Q: Which surface of the target does the binder cover?

A: The target is a phage protein, and the binder, an antibody Fv, lies across its beta strands, reaching nearby loops and an acidic spot on a helix. Every structure and outcome here reflects a computed view of the interface, with no laboratory measurement behind it.

Q: The target sequence is: MRDKRIHSELLYDIIGKHIQEEENITPYIEAIYVDMMNIIVVEYTFYNENGTRMLGQYPIGEVI

The starting binder is: VH: QVQLQESGAGLVKPSETLSLTCGVAGGSSTRAFRSWIRQPPGKGLEWIGEIVHDELTKYNPSLKSRVTISVDTSKSQFSLKLSSVTAADTAVYYCARRPIVTHSEDDGTYWGQGTLVTVSS VL: DIQMTQSPSILSASVGDRVTITCRASQSIRSFLAWYQQKPGKAPTLVIYDATNLASGVPSRFSGTESGTEFTLTISSLQPDDFATYYCQQQYEYPRTFGQGTKLEIK

Predicted complex (target, then binder):
Amino acid sequence: MRDKRIHSELLYDIIGKHIQEEENITPYIEAIYVDMMNIIVVEYTFYNENGTRMLGQYPIGEVI
Amino acid sequence: QVQLQESGAGLVKPSETLSLTCGVAGGSSTRAFRSWIRQPPGKGLEWIGEIVHDELTKYNPSLKSRVTISVDTSKSQFSLKLSSVTAADTAVYYCARRPIVTHSEDDGTYWGQGTLVTVSS
Amino acid sequence: DIQMTQSPSILSASVGDRVTITCRASQSIRSFLAWYQQKPGKAPTLVIYDATNLASGVPSRFSGTESGTEFTLTISSLQPDDFATYYCQQQYEYPRTFGQGTKLEIK
């Protein structure tokens, strides 16, 4: 199974700021990809208030 | 703290539509994956599908033509409809919520108590 | 679909034992794995999220590890409250999939 990857420094910056504003975290964007069900997914990490490294997926849309 | 509660009819006739609603209470944000999972008696767990951002739905391919998941934001509820049921759809149905972003006070998946739905002719 | 294979299916153990339950993914799921505990007649409850992180309110005797596509749940000193069925779930891609479960029962 293979996801299509999207790499763009501009998109990373815009999406990072969006997640930061909406979720009140400081994310590091690891990847943007299209999954096998055509969802555009942002994979990110951040450190929570306890210093634990958290890993997440943030769906942002779909390919029609 | 987040609390989920399933509601709906516990007995459904074959070929009809199973319809459940999950009420969500508590202080969690609305940004979450909202899921339906089922467990046939004595068997394991099966993911039915989920909705995220109140608009993006994904369904288990084995069920997708029969499943609809939707959100009613005005009532803090989300719903499952499963059409054309058979005895194979008899199971305990759970709703669940997982935050899109985990925080120290919102770290993972919370499950409803589950409700048994029996499909009987 | 990503298949999650748990082993063993049934594990008999005594209070005080150290037990390990294994879940193997059929392909990479990164760290997107949860462990749940389910007691008879009850809903599942979260034990471990993101493969290694202890959920809020869960005793520290529980721990999770990951190595490649192999994930473990370990209970360092089994307590009476820990006898239950345990499930893993991958949360990396659609459809989300569960392992078949491991029943941990008293010896």

How are their residues told apart?

A: H: and L: mark the binder's heavy and light chains, each numbered sequentially. Target residues have no prefix.

Q: With H:Val101Arg, is the predicted binding stronger or weaker?

A: Weaker. In CDR-H3, H:Val101 nestles among Glu23, Ile25, Phe46 and Tyr58. This largely hydrophobic patch probably suits a long, charged side chain poorly, though the mutant cannot be placed reliably enough to show why.

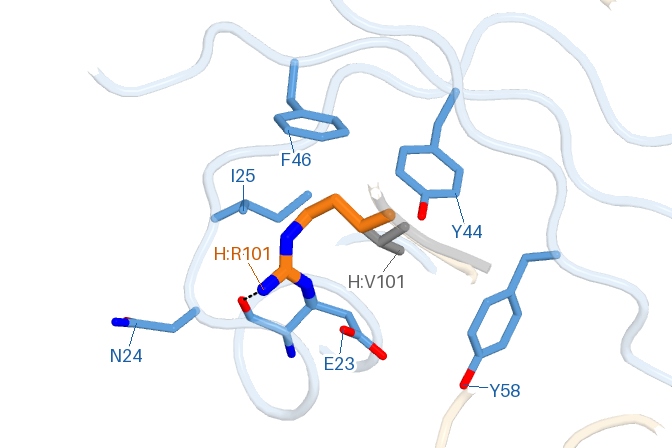
H:Val101Arg near Glu23, Ile25, Phe46 and Tyr58, with the old side chain gray, the new one orange and target residues blue. Only one of the repeated predictions is pictured each time, with dashes for its possible hydrogen bonds; only those that persist from model to model count as bonds in the text.

Q: Would one expect H:Thr102Asp to bind less well than the starting design?

A: No, comparable binding is expected. The threonine rests against Met54, while aspartate only grazes Met54 and Phe46. That contact seems to matter little, and threonine stays.

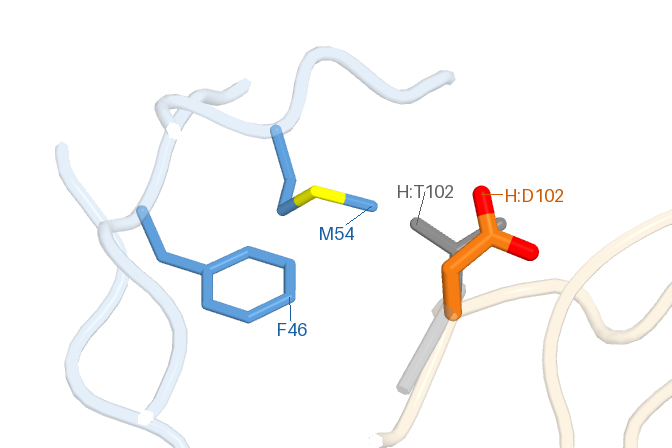
H:Thr102Asp beside Phe46 and Met54.

Q: Does L:Arg30Ser help or harm predicted binding?

A: Neither, really. This CDR-L1 arginine forms a salt bridge with Glu43, whereas serine just brushes Leu55. The bridge appears dispensable, but removing it brings no gain.

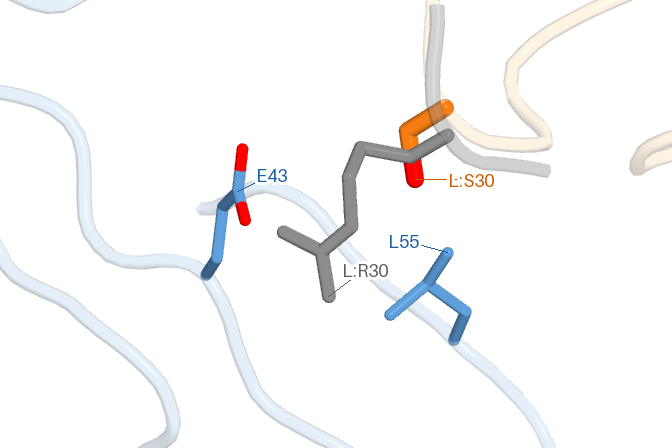
L:Arg30Ser with Glu43 and Leu55.

Q: Is H:Arg31Phe bad news for modelled binding?

A: Yes, it is. In CDR-H1, arginine pairs with the charges of Glu22 and Glu23 and hydrogen-bonds to the Glu22 backbone. Phenylalanine can do neither, which may explain the loss, although its own placement is uncertain.

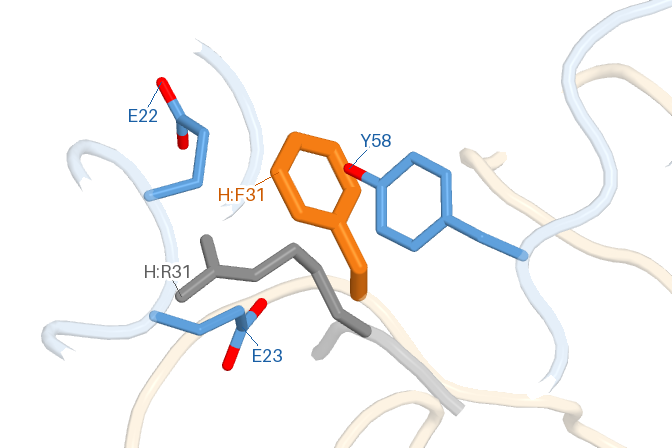
H:Arg31Phe with Glu22, Glu23 and Tyr58.

Q: Consider L:Glu93Pro. Does it raise, lower or preserve predicted binding?

A: It preserves it. The CDR-L3 glutamate touches Met1 and sits near Asp3, another negative charge. Proline makes no lasting contact, while the L:Gln91 backbone gains a hydrogen bond to Gln57. Removing the likely repulsion is apparently not enough, so the starting design stands.

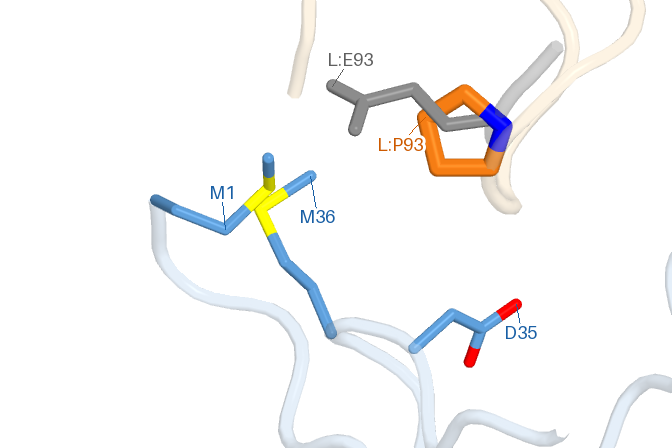
L:Glu93Pro with Met1, Asp35 and Met36.

Q: Is H:Lys58Val predicted to be a stronger or weaker binder?

A: Far stronger in the prediction, and it becomes the best design so far. The CDR-H2 lysine lies against Met37 and Ile39 and hydrogen-bonds to the Met37 backbone. Valine keeps only the Ile39 contact, while nearby H:Leu56 settles onto Pro59. A compact, uncharged side chain plausibly suits this hydrophobic surface well enough to outweigh the lost bond. The mutants now build on it.

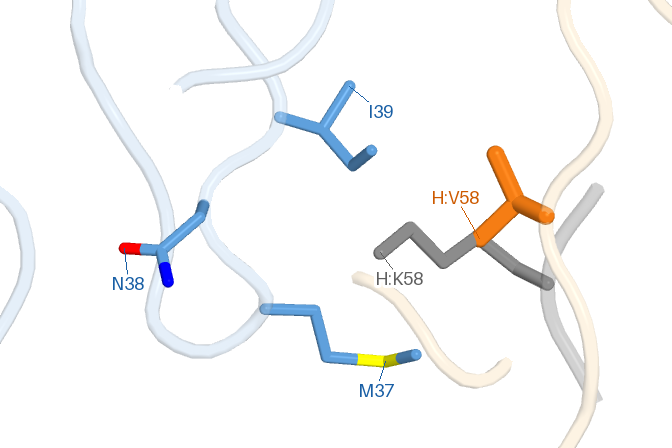
H:Lys58Val beside Met37, Asn38 and Ile39.

Q: Is L:Ser31Lys expected to bind less well than that design?

A: No, similar binding is expected. Serine skims Leu55, and lysine finds no steady partner, so the added charge in CDR-L1 seems to go unused.

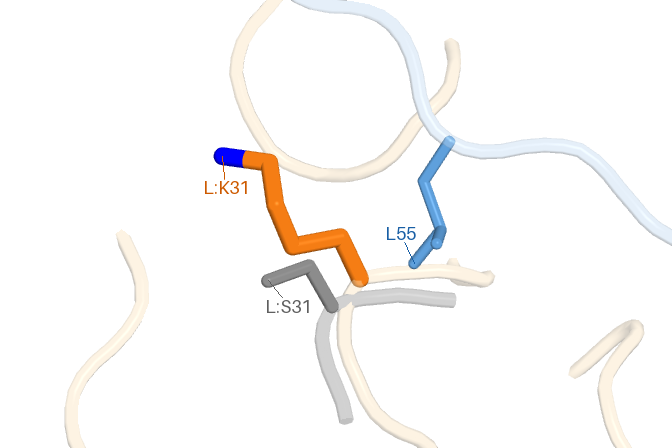
L:Ser31Lys near Leu55.

Q: Tell me plainly whether H:His103Lys helps or harms.

A: Neither, in the prediction. Histidine has only a glancing contact with Glu49. Lysine hydrogen-bonds to the Glu23 backbone, and L:Tyr92 gains contact with Gln57, but these additions bring no clear benefit.

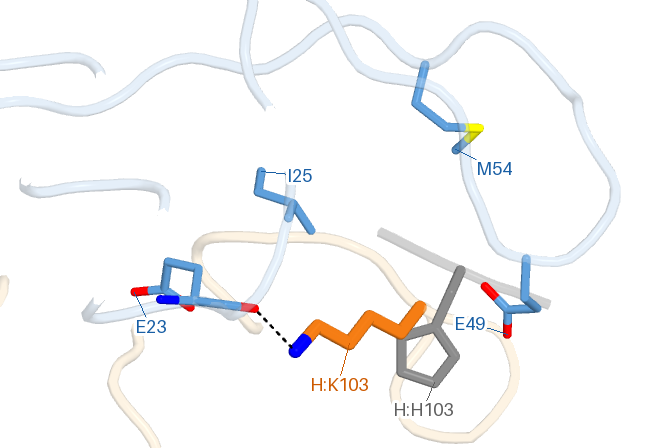
H:His103Lys with Glu23, Ile25, Glu49 and Met54.

Q: Is L:Tyr49Phe bad news for binding?

A: It is predicted to be neither good nor bad. This framework tyrosine has no stable contact in the best design so far. Phenylalanine, lacking the hydroxyl, leans on Met54, while H:Arg31 loses its packing against Glu23. The two changes may offset each other.

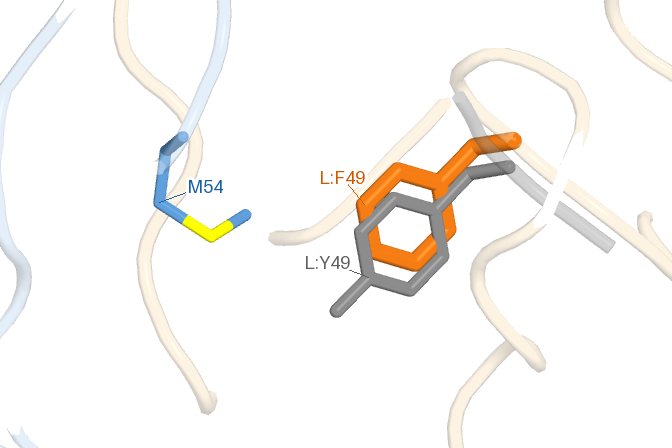
L:Tyr49Phe beside Met54.

Q: Does H:His103Tyr raise, lower or preserve computed binding?

A: It preserves it. The faint Glu49 contact disappears, and tyrosine holds on to nothing in its place. With lysine also tolerated, this position seems to contribute little.

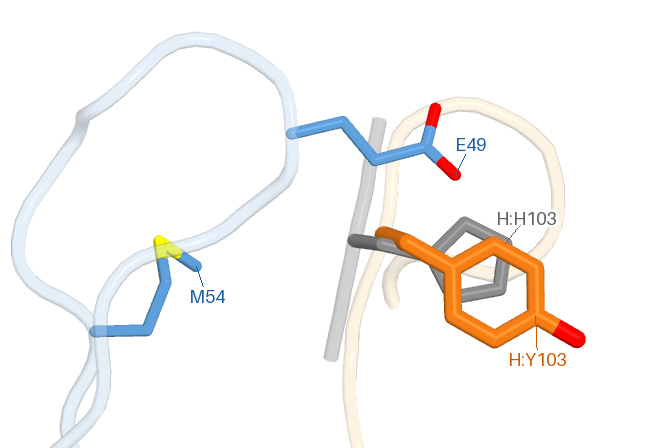
H:His103Tyr with Glu49 and Met54.

Q: Is H:Thr102Ile modelled as a stronger or weaker binder?

A: Neither; predicted binding is comparable. In this background threonine only grazes Phe46 and Met54. The more hydrophobic isoleucine sits more firmly on Met54, yet, like aspartate, makes little difference.

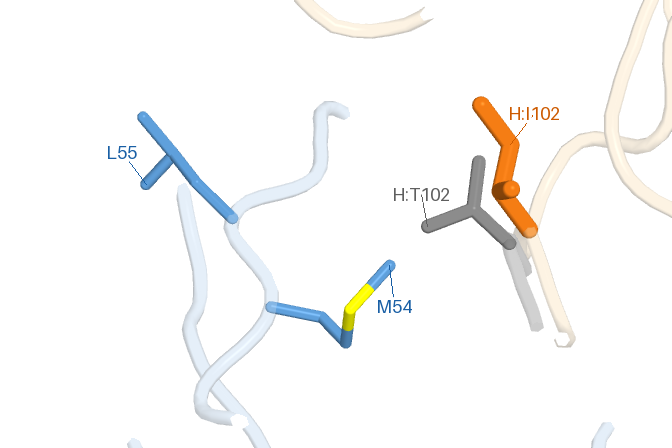
H:Thr102Ile with Met54 and Leu55.

Q: Is H:Ser104Tyr predicted to bind less well than the best design so far?

A: No, about the same is predicted. Serine lightly touches Glu49, and the larger ring finds no settled contact. This stretch of CDR-H3 appears permissive, and H:Lys58Val remains the only replacement kept.

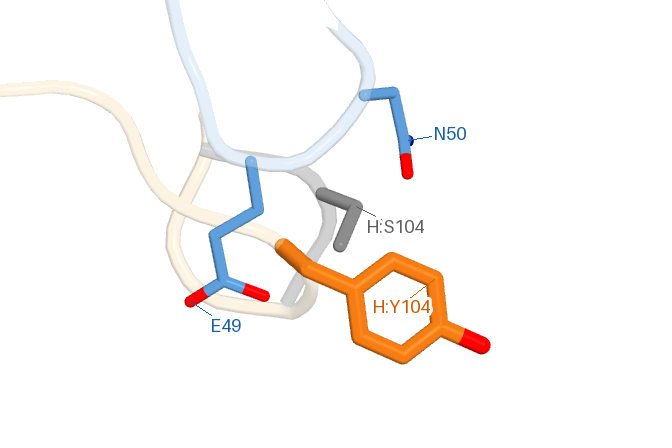
H:Ser104Tyr near Glu49 and Asn50.

Q: Does H:Ile100Tyr help or harm?

A: It helps predicted binding and joins H:Lys58Val in the best design so far. The CDR-H3 isoleucine contacts Tyr58. Tyrosine keeps that contact, reaches Glu23 and makes a backbone hydrogen bond to Tyr44, as isoleucine does in the starting design. The H:Ser104 backbone also bonds to Glu49. The broader side chain may fill the space better and steady the loop.

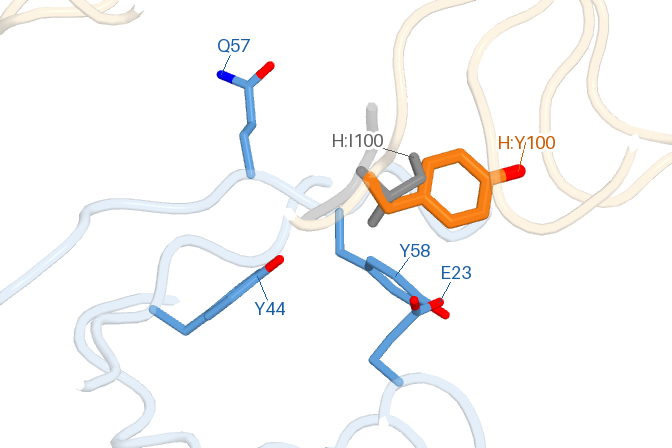
H:Ile100Tyr with Glu23, Tyr44, Gln57 and Tyr58.

Q: Is L:Tyr92Asn bad news for that design?

A: No, modelled binding is much the same. The CDR-L3 tyrosine lies against Glu43 and hydrogen-bonds to it. Asparagine trades this for another bond to Gln57, keeping the backbone bond there, while H:Ser104 loses its backbone bond to Glu49. The exchange looks even, and tyrosine stays.

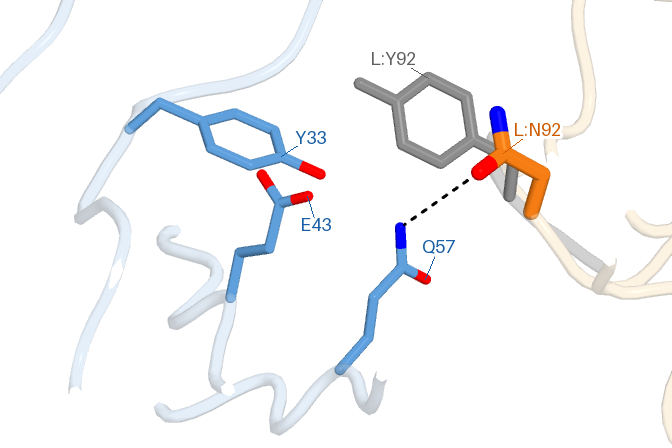
L:Tyr92Asn with Tyr33, Glu43 and Gln57.

Q: With H:Leu56Thr, is predicted binding stronger or weaker?

A: Far weaker. The CDR-H2 leucine covers Ile39, Pro59 and Gly61, whereas threonine meets Glu62 and hydrogen-bonds to it. H:His53 shifts from Tyr58 and the Pro59 backbone toward Ile60 and Gly61, and H:Tyr100 loses Glu23. Leucine seems to be a hydrophobic anchor that keeps the loop aligned.

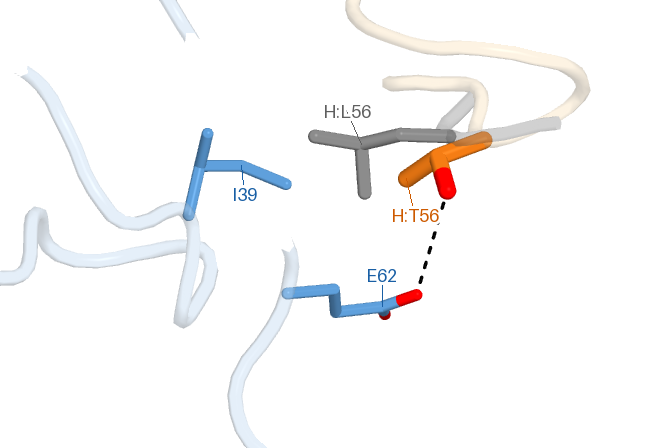
H:Leu56Thr with Ile39 and Glu62, the old binder overlaid on the new pose.

Q: With H:Val58 and H:Tyr100 in place, would one expect L:Arg30Ser to bind less well?

A: No, comparable binding is again expected. The Glu43 salt bridge gives way to a slight touch on Leu55, so it looks optional in both backgrounds. Arginine stays.

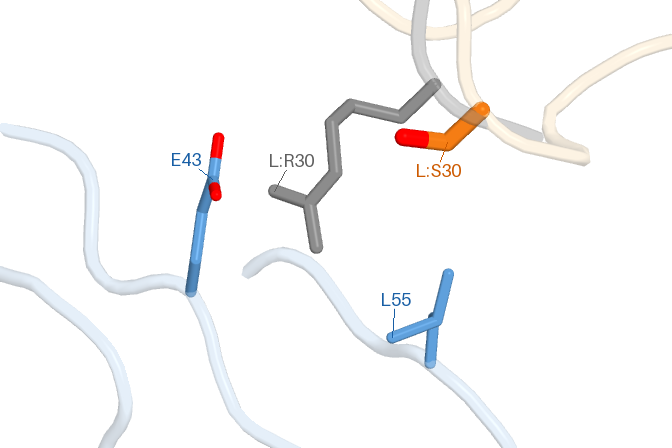
L:Arg30Ser beside Glu43 and Leu55.

Q: Plainly, does H:Leu56Asn help or harm?

A: It greatly harms predicted binding. Like threonine, asparagine exchanges leucine's nonpolar contacts for a hydrogen bond to Glu62. H:His53 again loses Tyr58 and Pro59, and H:Tyr100 loses Glu23. New contacts of H:Val58 with Met37, H:Tyr100 with Pro59 and H:Val101 with Tyr58 do not compensate. Asparagine is close to leucine in size, which points to polarity as the problem.

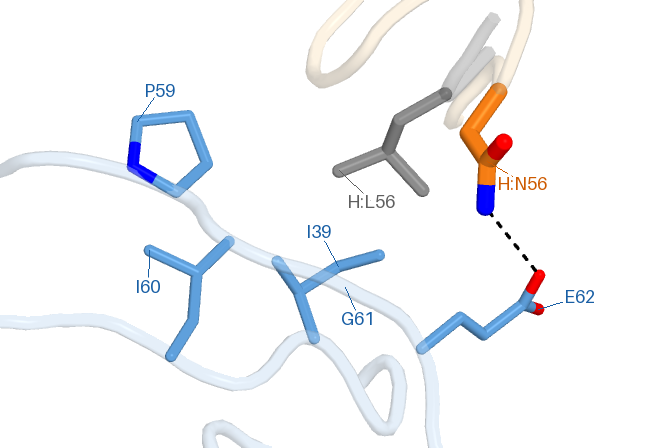
H:Leu56Asn with Ile39, Pro59, Gly61 and Glu62.

Q: Is L:Glu93Phe bad news for binding?

A: No, the prediction is good news, and the replacement is kept. Glutamate has no steady contact in the best design so far, while phenylalanine lies against Asp3, Tyr33 and Asp35. H:Phe33 and H:Arg98 also engage Gln57 and H:Val58 reaches Met37, though H:Arg31 loses packing with Glu23 and H:Leu56 with Ile39. Since proline removes the same charge without benefit in the starting design, the gain probably comes from the ring's contacts.

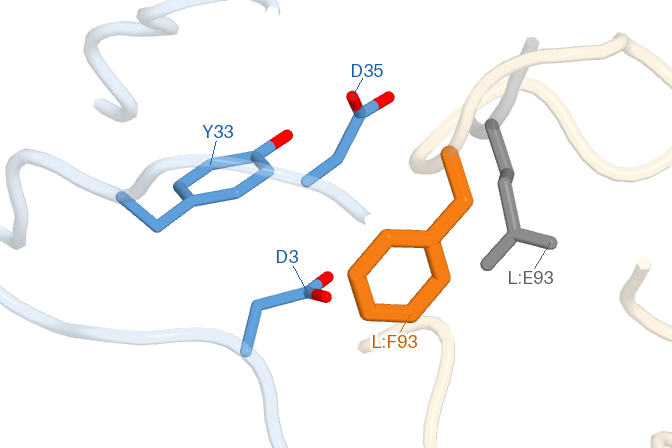
L:Glu93Phe with Asp3, Tyr33 and Asp35.

Q: Which design is best overall?

A: H:Lys58Val/H:Ile100Tyr/L:Glu93Phe, which is predicted to bind far better than the start, with a confidently modelled interface. Its sequence is: VH: QVQLQESGAGLVKPSETLSLTCGVAGGSSTRAFRSWIRQPPGKGLEWIGEIVHDELTVYNPSLKSRVTISVDTSKSQFSLKLSSVTAADTAVYYCARRPYVTHSEDDGTYWGQGTLVTVSS VL: DIQMTQSPSILSASVGDRVTITCRASQSIRSFLAWYQQKPGKAPTLVIYDATNLASGVPSRFSGTESGTEFTLTISSLQPDDFATYYCQQQYFYPRTFGQGTKLEIK

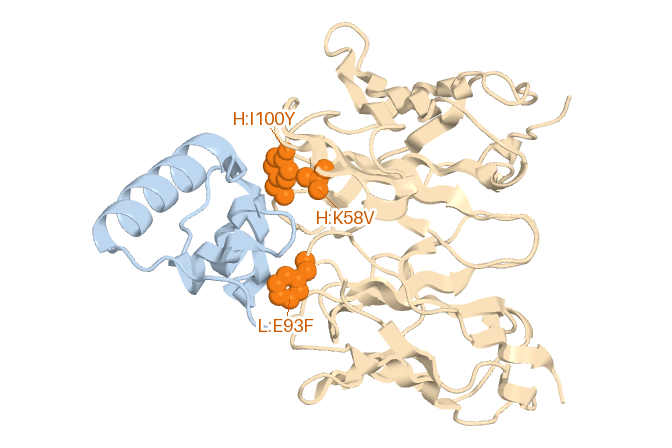
The whole final complex, with the target pale blue, the binder pale orange and side chains that differ from the start as orange spheres.

Q: What does this target want from a binder?

A: The predictions favor nonpolar side chains over Met37, Ile39 and Pro59, supplied by H:Leu56 and compact H:Val58. They favor small, hydrophobic H:Val101 against Ile25 and Phe46, and positive H:Arg31 beside Glu22 and Glu23. Aromatic rings do well where they have a surface to lie on: H:Tyr100 at Glu23 and Tyr58, and L:Phe93 at Asp3, Tyr33 and Asp35.

The replacements at H:102 to H:104, L:30, L:31, L:49 and L:92 change little. The predictions argue against small polar residues at H:56, lysine at H:58, arginine at H:101 and phenylalanine at H:31, and against giving up hydrophobic fit in CDR-H2 for a hydrogen bond.